# An antibody Fv against a SUI1 domain-containing protein

The starting design is an antibody Fv that sits on a largely helical surface of a SUI1 domain-containing protein from a Marinimicrobia bacterium.

Target sequence: MEEIPNREQNLRIHLDRKVGGKVLTVIRGYRGTSERLKELGKYLRSSCSTGGSVKNNEILIQGNFREKVRDLLQTKGYQAKLSGG

Starting design: VH: DVQLQESGPSLVKPSQTLSLTCSVTGDSIDKRSWSWIRKFPGNRLEYMGYVNESGNTFYNPSLKSRISITRDTSKNQYYLDLNSVTTEDTATYYCANKQGSYWGQGTLVTVSA VL: DIVLTQSPATLSVTPGNSVSLSCRASQSILVALHWYQQKSHESPRLLIKYAILRHSGIPSRFSGSGSGTDFTLSINSVETEDFGMYFCQQALGKNHTFGGGTKLEIK

Here is the predicted structure of the unmutated complex.
């Protein structure tokens, strides 16, 4: 999968509620290599001081960080929008 | 638009509990995190803590034994309780969303005998 | 604890000139730094979030830069309505601490 410039990405940030009251912030729509996605995931986890993972071409961040993640992605030049809003 | 308004007493006696209400309109409080911040005489701001969307709280360690932040989602309000106040707790108290994009007008609370 | 040190404490400027305000963190906070303006008898007003993102409705003469420990708020061509207090706030962890402020006053 080819890399595209960050400004051409159209990322969606969704809040996913899990069993037991847990909440995940999910970033969808990435187009590029899994290595670059994992780097972005690490950056977002560190910036939110929380855990998470990358799977199925999505970044999962533990907790509700939808707005923080949208802003962090914007500082890196991504187009990012909150889902459902 | 989201609007916040603080309400509560303007004068509290030492050793009593300072209790404030933040009324929120334009959004449901269970969808955001909400903070209390205070400004001392001399223009120093102190972050007091927050309540998140799940009702979990964080308190500034300097206040942990005295502070409680709670909410009532049916009234769309959240609250500050600060126990055992002294004259050093005299400040303007603000409610705000955690991201800092919406603030109340602020309410001056004086702690005096 | 993350300490934010703002300098200078007071900055005198003639309207029309440009200024820079400094905020220094005691440890890296990545880009988790916000800037606020507070005028007398008003609530804080968010200017810049995450070091560089101008908040909605903020004039383009305000800009932010920096990452890690050193951050700058720049005001190009200061206007008379810009005088007041400026605060930085870190938002990396849970305790969103503030700097001590810089007073921007007319020279």
């Amino acid at each position: 999968m080819e890399e595209i410039p960050n400004r051409e990405q159209n990322l969606r940030i969704h809040l996913d509620r899990k069993v037991g009251g847990k909440v995940l912030t999910v970033i969808r729509g990435y187009r590029g290599t899994s290595e670059r996605l994992k780097e972005l995931g690490k950056y977002l986890r560190s910036s939110c001081s929380t855990g998470g993972s990358v799977k199925n071409n999505e970044i999962l961040i533990q907790g509700n960080f939808r707005e923080k993640v949208r802003d962090l992605l914007q500082t890196k030049g991504y187009q990012a929008k909150l889902s459902g809003g | 638009d989201v609007q916040l308004q603080e309400s509560g007493p303007s004068l509290v006696k030492p050793s009593q509990t300072l209790s404030l209400t933040c009324s929120v309109t334009g959004d449901s409080i269970d969808k955001r995190s909400w903070s209390w911040i205070r400004k001392f005489p001399g223009n120093r701001l102190e972050y007091m803590g927050y309540v998140n969307e799940s009702g979990n709280t964080f308190y500034n360690p300097s206040l942990k034994s005295r502070i409680s932040i709670t909410r009532d989602t049916s009234k769309n309000q959240y609250y500050l309780d600060l126990n055992s106040v002294t004259t050093e707790d005299t400040a303007t108290y603000y409610c705000a969303n955690k991201q800092g994009s919406y603030w109340g007008q602020g309410t001056l609370v004086t702690v005096s005998a | 604890d993350i300490v934010l040190t703002q300098s200078p404490a007071t900055l005198s400027v003639t309207p029309g000139n440009s200024v820079s305000l400094s905020c220094r963190a005691s440890q890296s906070i990545l880009v988790a730094l916000h800037w606020y303006q507070q005028k007398s008898h008003e609530s804080p007003r968010l200017l810049i979030k995450y070091a560089i993102l101008r908040h909605s409705g903020i004039p383009s003469r305000f800009s932010g830069s920096g990452s890690g420990t050193d951050f700058t708020l720049s005001i190009n061509s200061v206007e008379t309505e810009d005088f007041g207090m400026y605060f930085c706030q870190q938002a990396l962890g849970k305790n969103h601490t503030f700097g001590g402020g810089t007073k921007l006053e007319i020279k």

All structures and binding changes described here are computational predictions, not experimental observations. Numbering is sequential along each chain. Antibody residues are labelled heavy or light, and the rest belong to the target.

The light chain supplies most of the interface. In CDR-L2, light Y50, I52 and L53 cover the target helix bearing K68, D71, L72, Q74 and T75. Nearby, light K49 forms a salt bridge with D71 but lies close to the like-charged R70. Light L30 and L92 rest against the S46–S47 patch, and light A91 makes a backbone hydrogen bond to K68. Heavy R32 forms a salt bridge with E67, while heavy Q99 and E53 hydrogen bond to target E67 and N64, respectively.

## The helix face and its flanks

The first variant combines light I52V and L53V. The original isoleucine lies against T75, and the leucine against D71, Q74 and T75. This variant is expected to be a much weaker binder than the start, which remains the current lead. No reliable binding pose emerges. The shorter valines may fail to reach the helix, though neither can be blamed individually.

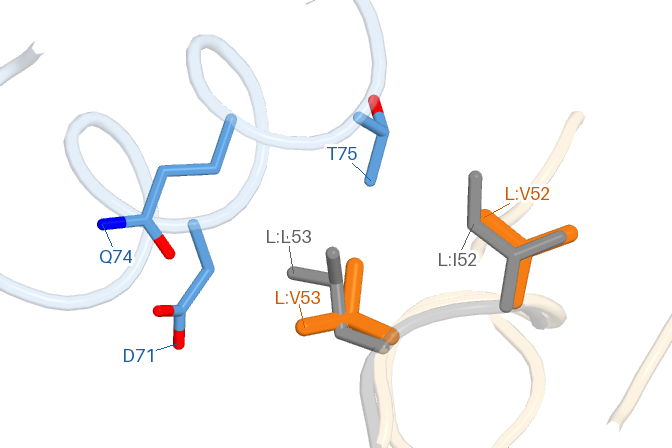
Light I52V and L53V overlaid on the earlier pose, with old side chains gray, new ones orange, and target D71, Q74 and T75 blue. These views use one predicted model apiece and draw its polar contacts as dashes; the description keeps to bonds found in a majority of the models.

Next come heavy S54E and light A91L. The serine has no stable target contact, and the alanine has its backbone bond to K68. The pair is expected to give a stronger binder and becomes the current lead. Heavy E54 rests against V23 and hydrogen bonds to its backbone, while light L91 keeps the K68 bond. Light G93 gains a backbone bond to S49, and light K49 loses its packing against D71. The added hydrogen bonds may help, but each substitution's share is unknown.

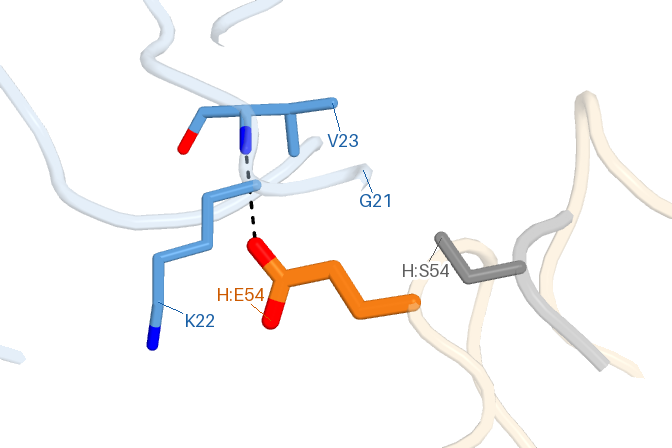
Heavy S54E with target G21, K22 and V23.

Light Y50R replaces a ring that lies across K68, D71 and L72. A much weaker binder is expected, and the substitution is dropped. The complex cannot be modelled with confidence. Arginine could in principle pair with D71, but it removes a broad packing surface and may repel K68.

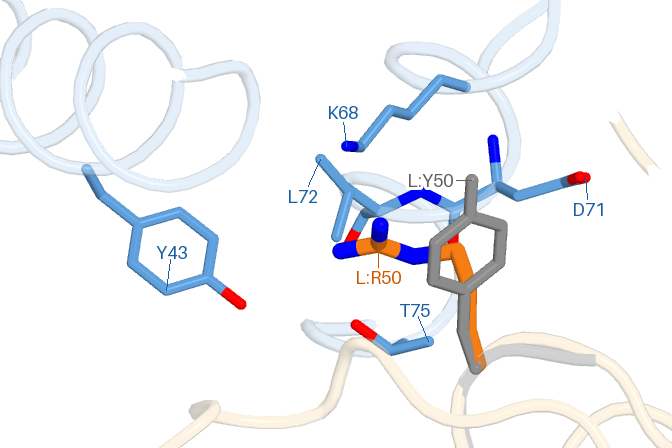
Light Y50R overlaid on the earlier pose, with target Y43, K68, D71, L72 and T75.

## Around E67 and the serine patch

Heavy R32Y and light G93Q alter the salt bridge partner of E67 and the glycine bonded to S49. The result is expected to be a much weaker binder, so the current lead stands. With no dependable pose, the cause could lie at either site.

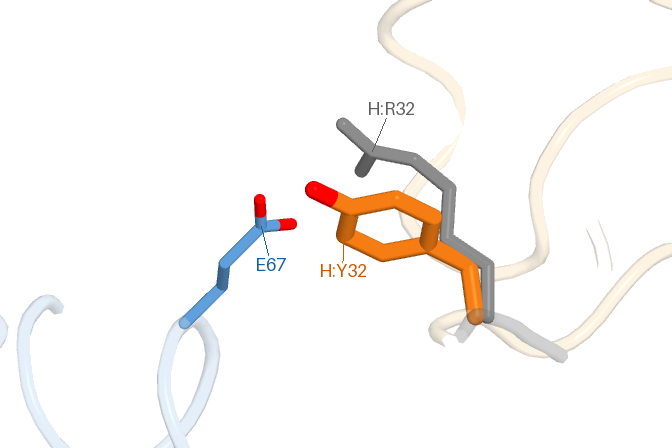
Heavy R32Y with target E67.

Heavy R32Q changes only the arginine paired with E67. This too is expected to be a much weaker binder and is set aside. Its placement on the target is uncertain, but the single substitution suggests that a flexible, neutral amide is a poor replacement beside this carboxylate.

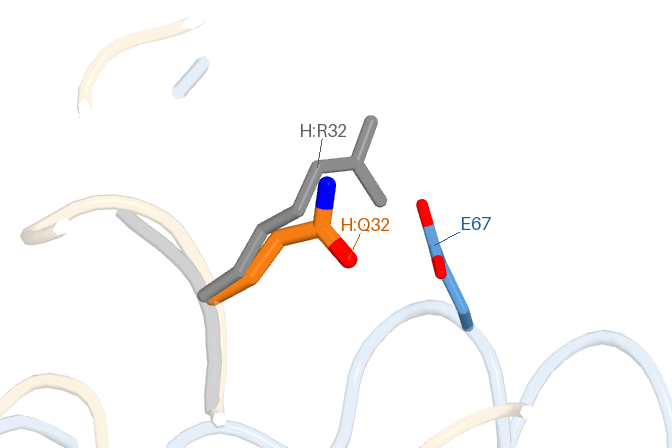
Heavy R32Q overlaid on the earlier pose, with target E67.

In CDR-L3, light L92N replaces a leucine resting on S47. The expectation is a weaker binder, and leucine stays. Asparagine finds no lasting contact, light L30 loses S47, and light G93 loses its bond to S49. The leucine probably helps seat both loops against the serine patch.

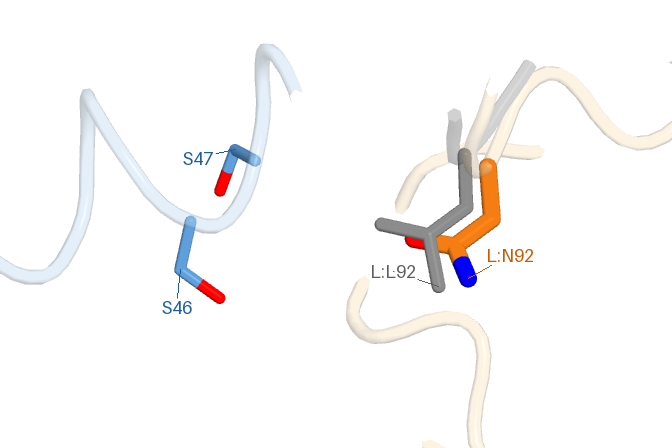
Light L92N with target S46 and S47.

Light V31T and Y50L change a valine that grazes Y43, L72 and T75 and the tyrosine covering K68, D71 and L72. The variant is expected to be a weaker binder and is not kept. Threonine hydrogen bonds to Y43 and light K49 regains packing on D71, but the leucine covers only D71 and L72. Losing the ring over K68 may outweigh those gains, although the two effects are not separated.

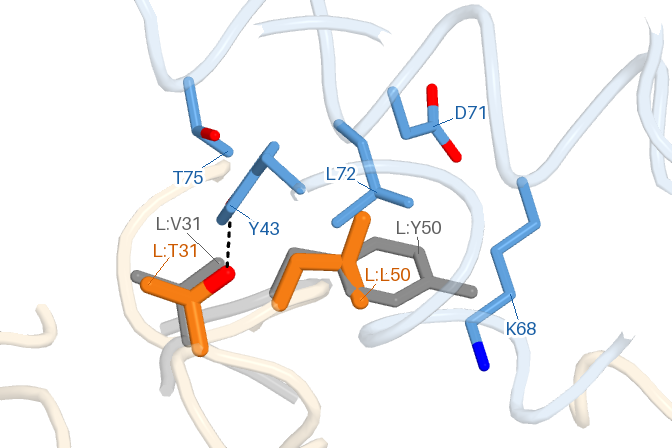
Light V31T and Y50L with target Y43, K68, D71, L72 and T75.

Heavy R32Y now comes with light G93A, again altering the residues that contact E67 and S49. A much weaker binder is expected, leaving the current lead in place. There is no trustworthy pose to inspect. The tyrosine shared with the earlier pairing is a plausible cause, but light 93 might also need glycine's backbone freedom.

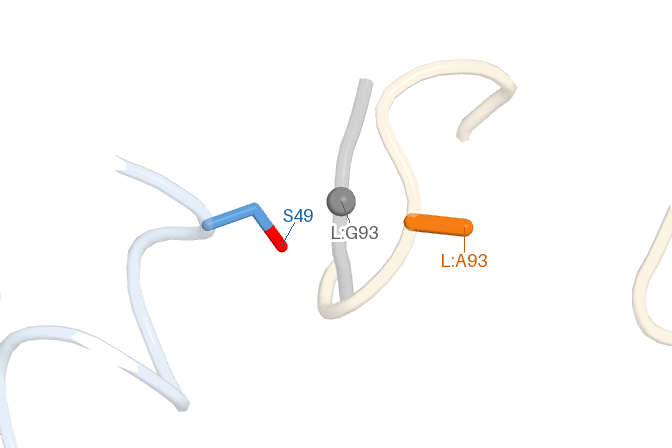
Light G93A overlaid on the earlier pose, with target S49.

## The CDR3 loops and their neighbours

Heavy Q99Y replaces a CDR-H3 glutamine that, in the current lead, only brushes E67, K68 and D71. This variant is expected to be a stronger binder and takes over as the current lead. Tyrosine lies against K68, although heavy E54 stops packing against V23. Lysine has a long hydrocarbon stem beneath its charge, which likely suits an aromatic ring.

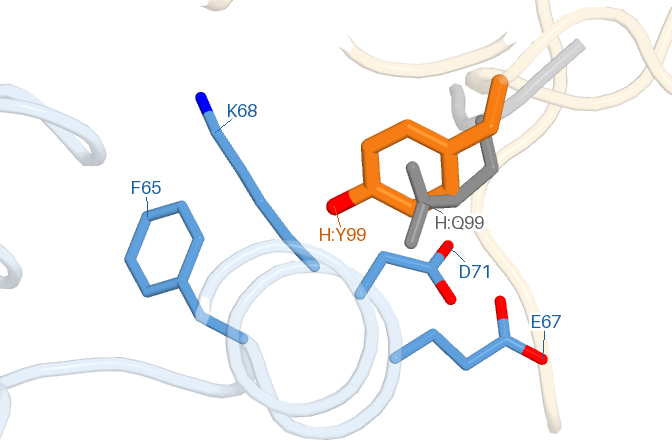
Heavy Q99Y with target F65, E67, K68 and D71.

Light L92V shortens a leucine that touches S47 and now also makes a backbone hydrogen bond to S49. It is expected to yield a weaker binder and is discarded. Valine only skims S49, and light L30 loses S46. Together with the asparagine result, this suggests that the site needs leucine's reach as well as its nonpolar character.

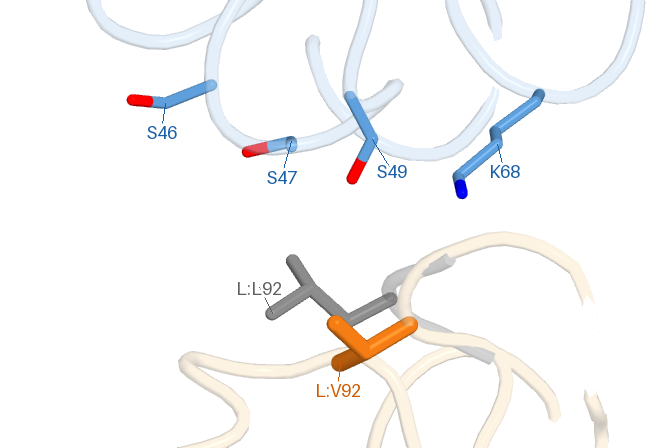
Light L92V with target S46, S47, S49 and K68.

Heavy E53D and Y99T change the glutamate bonded to N64 and the tyrosine against K68. The combination is expected to be a much weaker binder, and neither is retained. Aspartate keeps the N64 bond, packs there and adds a salt bridge with R17, while threonine scarcely reaches E67. Lost packing on K68 is the likelier cause, though the aspartate is never tested alone.

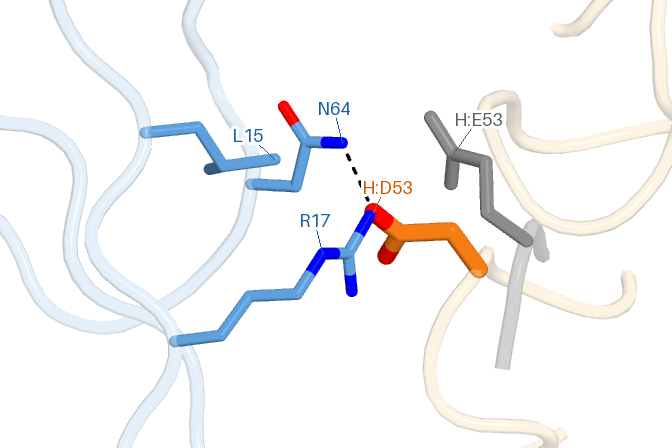
Heavy E53D with target L15, R17 and N64.

## Along the helix from E67 to T75

Light V31Y and L53H replace the valine loosely touching Y43, L72 and T75 and the leucine covering D71, Q74 and T75. The expected result is a much weaker binder, so the current lead is unchanged. No convincing pose is found. Tyrosine might crowd the interface, or the more polar histidine might fit the helix poorly.

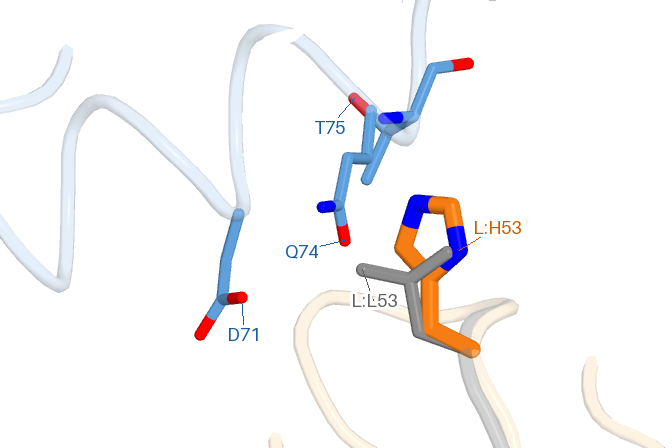
Light L53H overlaid on the earlier pose, with target D71, Q74 and T75.

Light L91N changes a residue that meets K68 through a backbone hydrogen bond. This is expected to be a weaker binder, and leucine is retained. The bond survives, and light K49 even gains packing on D71, so the contacts do not explain the decline.

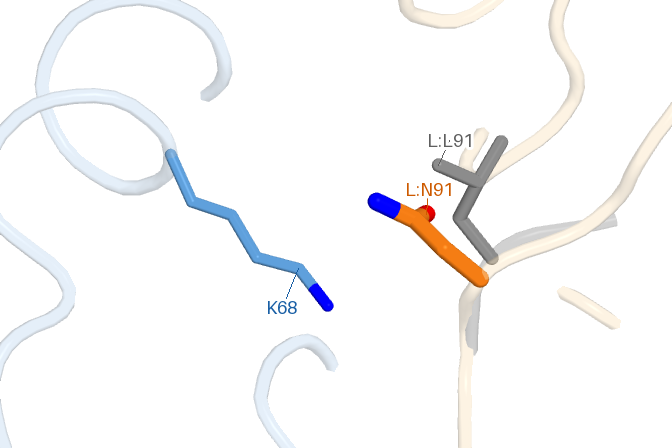
Light L91N with target K68.

Heavy R32H puts histidine in place of the arginine paired with E67. The variant is expected to be about as strong a binder as the current lead, which keeps its place. Histidine makes only marginal contact with E67, so the salt bridge appears dispensable, at least in this background. Why histidine is tolerated when glutamine in an earlier lead is not remains unclear.

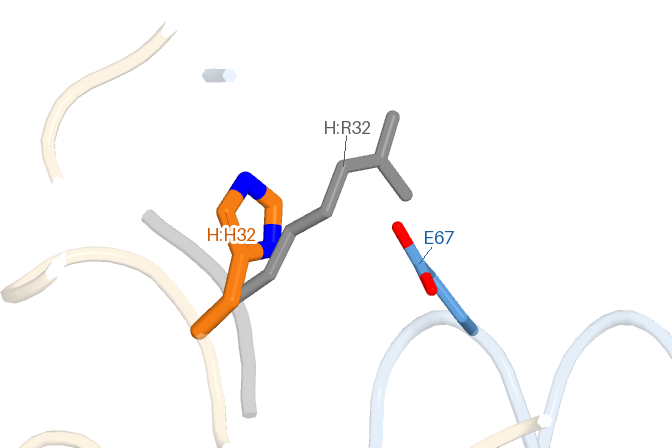
Heavy R32H with target E67.

In CDR-L1, light A32N enlarges an alanine with no consistent target contact. A stronger binder is expected, and this becomes the current lead. Asparagine hydrogen bonds to K68 and to the backbone of S47. Its amide can both donate and accept hydrogen bonds, which probably lets it link the two target patches.

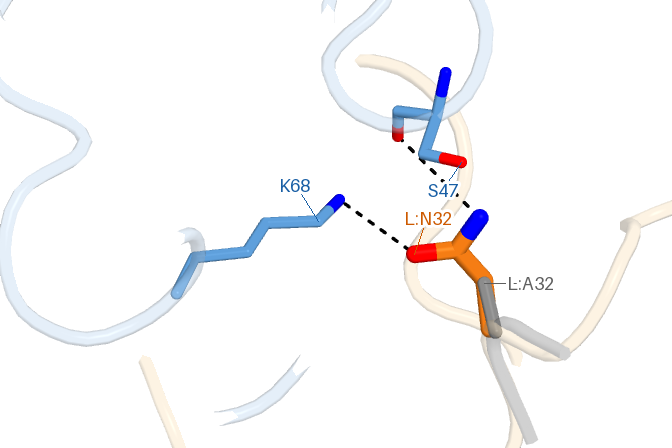
Light A32N with target S47 and K68.

Light L53F and L91Y replace two leucines, one covering D71, Q74 and T75 and the other making the backbone bond to K68. Together they are expected to make a much weaker binder and are dropped. Tyrosine preserves the bond, but phenylalanine only grazes Q74 and T75. Its rigid ring may follow the helix less closely than leucine, although bulk at light 91 could also contribute.

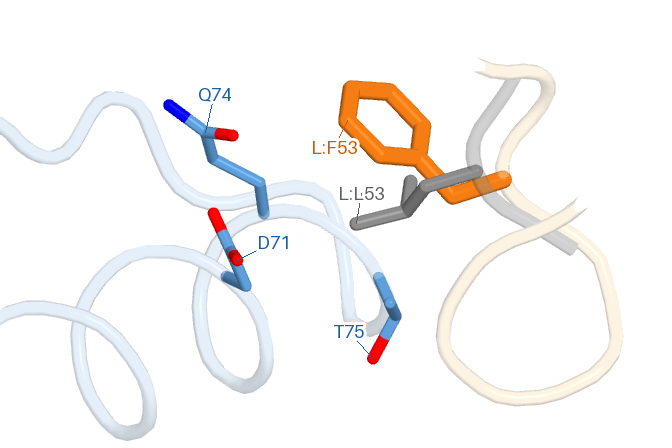
Light L53F with target D71, Q74 and T75.

Light Y50I removes the ring spanning K68, D71 and L72. The variant is expected to be a weaker binder, so tyrosine stays. Isoleucine contacts K68 and T75, and light L53 loses Q74. Like leucine earlier, it seems able to cover only part of the tyrosine's footprint.

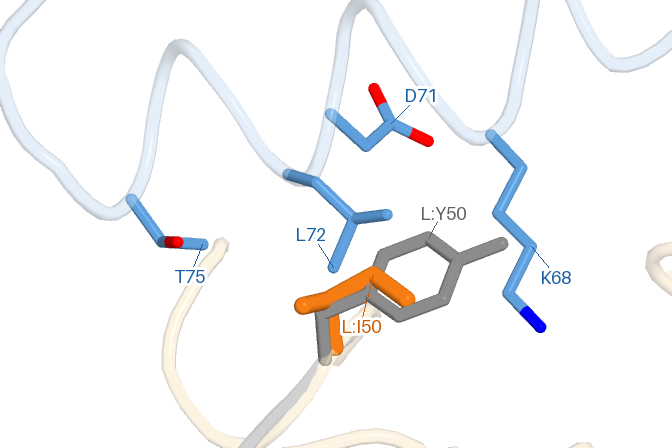
Light Y50I with target K68, D71, L72 and T75.

## What the target wants from a binder

The best design carries heavy S54E and Q99Y with light A32N and A91L. It has a confidently modelled interface and is expected to be a much stronger binder than the start.

Final design: VH: DVQLQESGPSLVKPSQTLSLTCSVTGDSIDKRSWSWIRKFPGNRLEYMGYVNEEGNTFYNPSLKSRISITRDTSKNQYYLDLNSVTTEDTATYYCANKYGSYWGQGTLVTVSA VL: DIVLTQSPATLSVTPGNSVSLSCRASQSILVNLHWYQQKSHESPRLLIKYAILRHSGIPSRFSGSGSGTDFTLSINSVETEDFGMYFCQQLLGKNHTFGGGTKLEIK

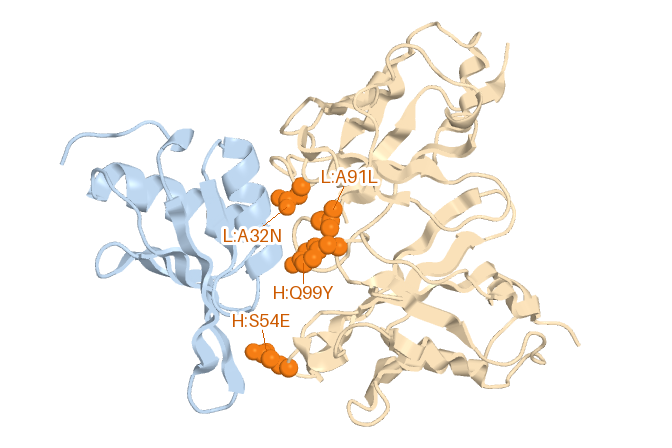
The final complex, with the target pale blue, the binder pale orange and side chains that differ from the start as orange spheres.

The predictions favor a binder that surrounds target K68, with tyrosines at light 50 and heavy 99, a backbone hydrogen bond from light 91, and an asparagine at light 32 that also reaches S47. Leucine is preferred to asparagine at light 91. Further along the helix, they favor keeping the aliphatic light I52 and L53, though these are only changed in combinations. At the serine patch, they favor leucine at light 92, alongside light L30 and G93.

On the heavy chain, arginine or histidine at position 32 suits target E67, and heavy E53 maintains a hydrogen bond to N64. Heavy E54 has no stable contact in the final complex, so its value is uncertain.

The predictions disfavor arginine or aliphatic residues at light 50, shorter or polar residues at light 92, and glutamine at heavy 32. They also argue against giving up packing around K68 in exchange for a new polar contact elsewhere.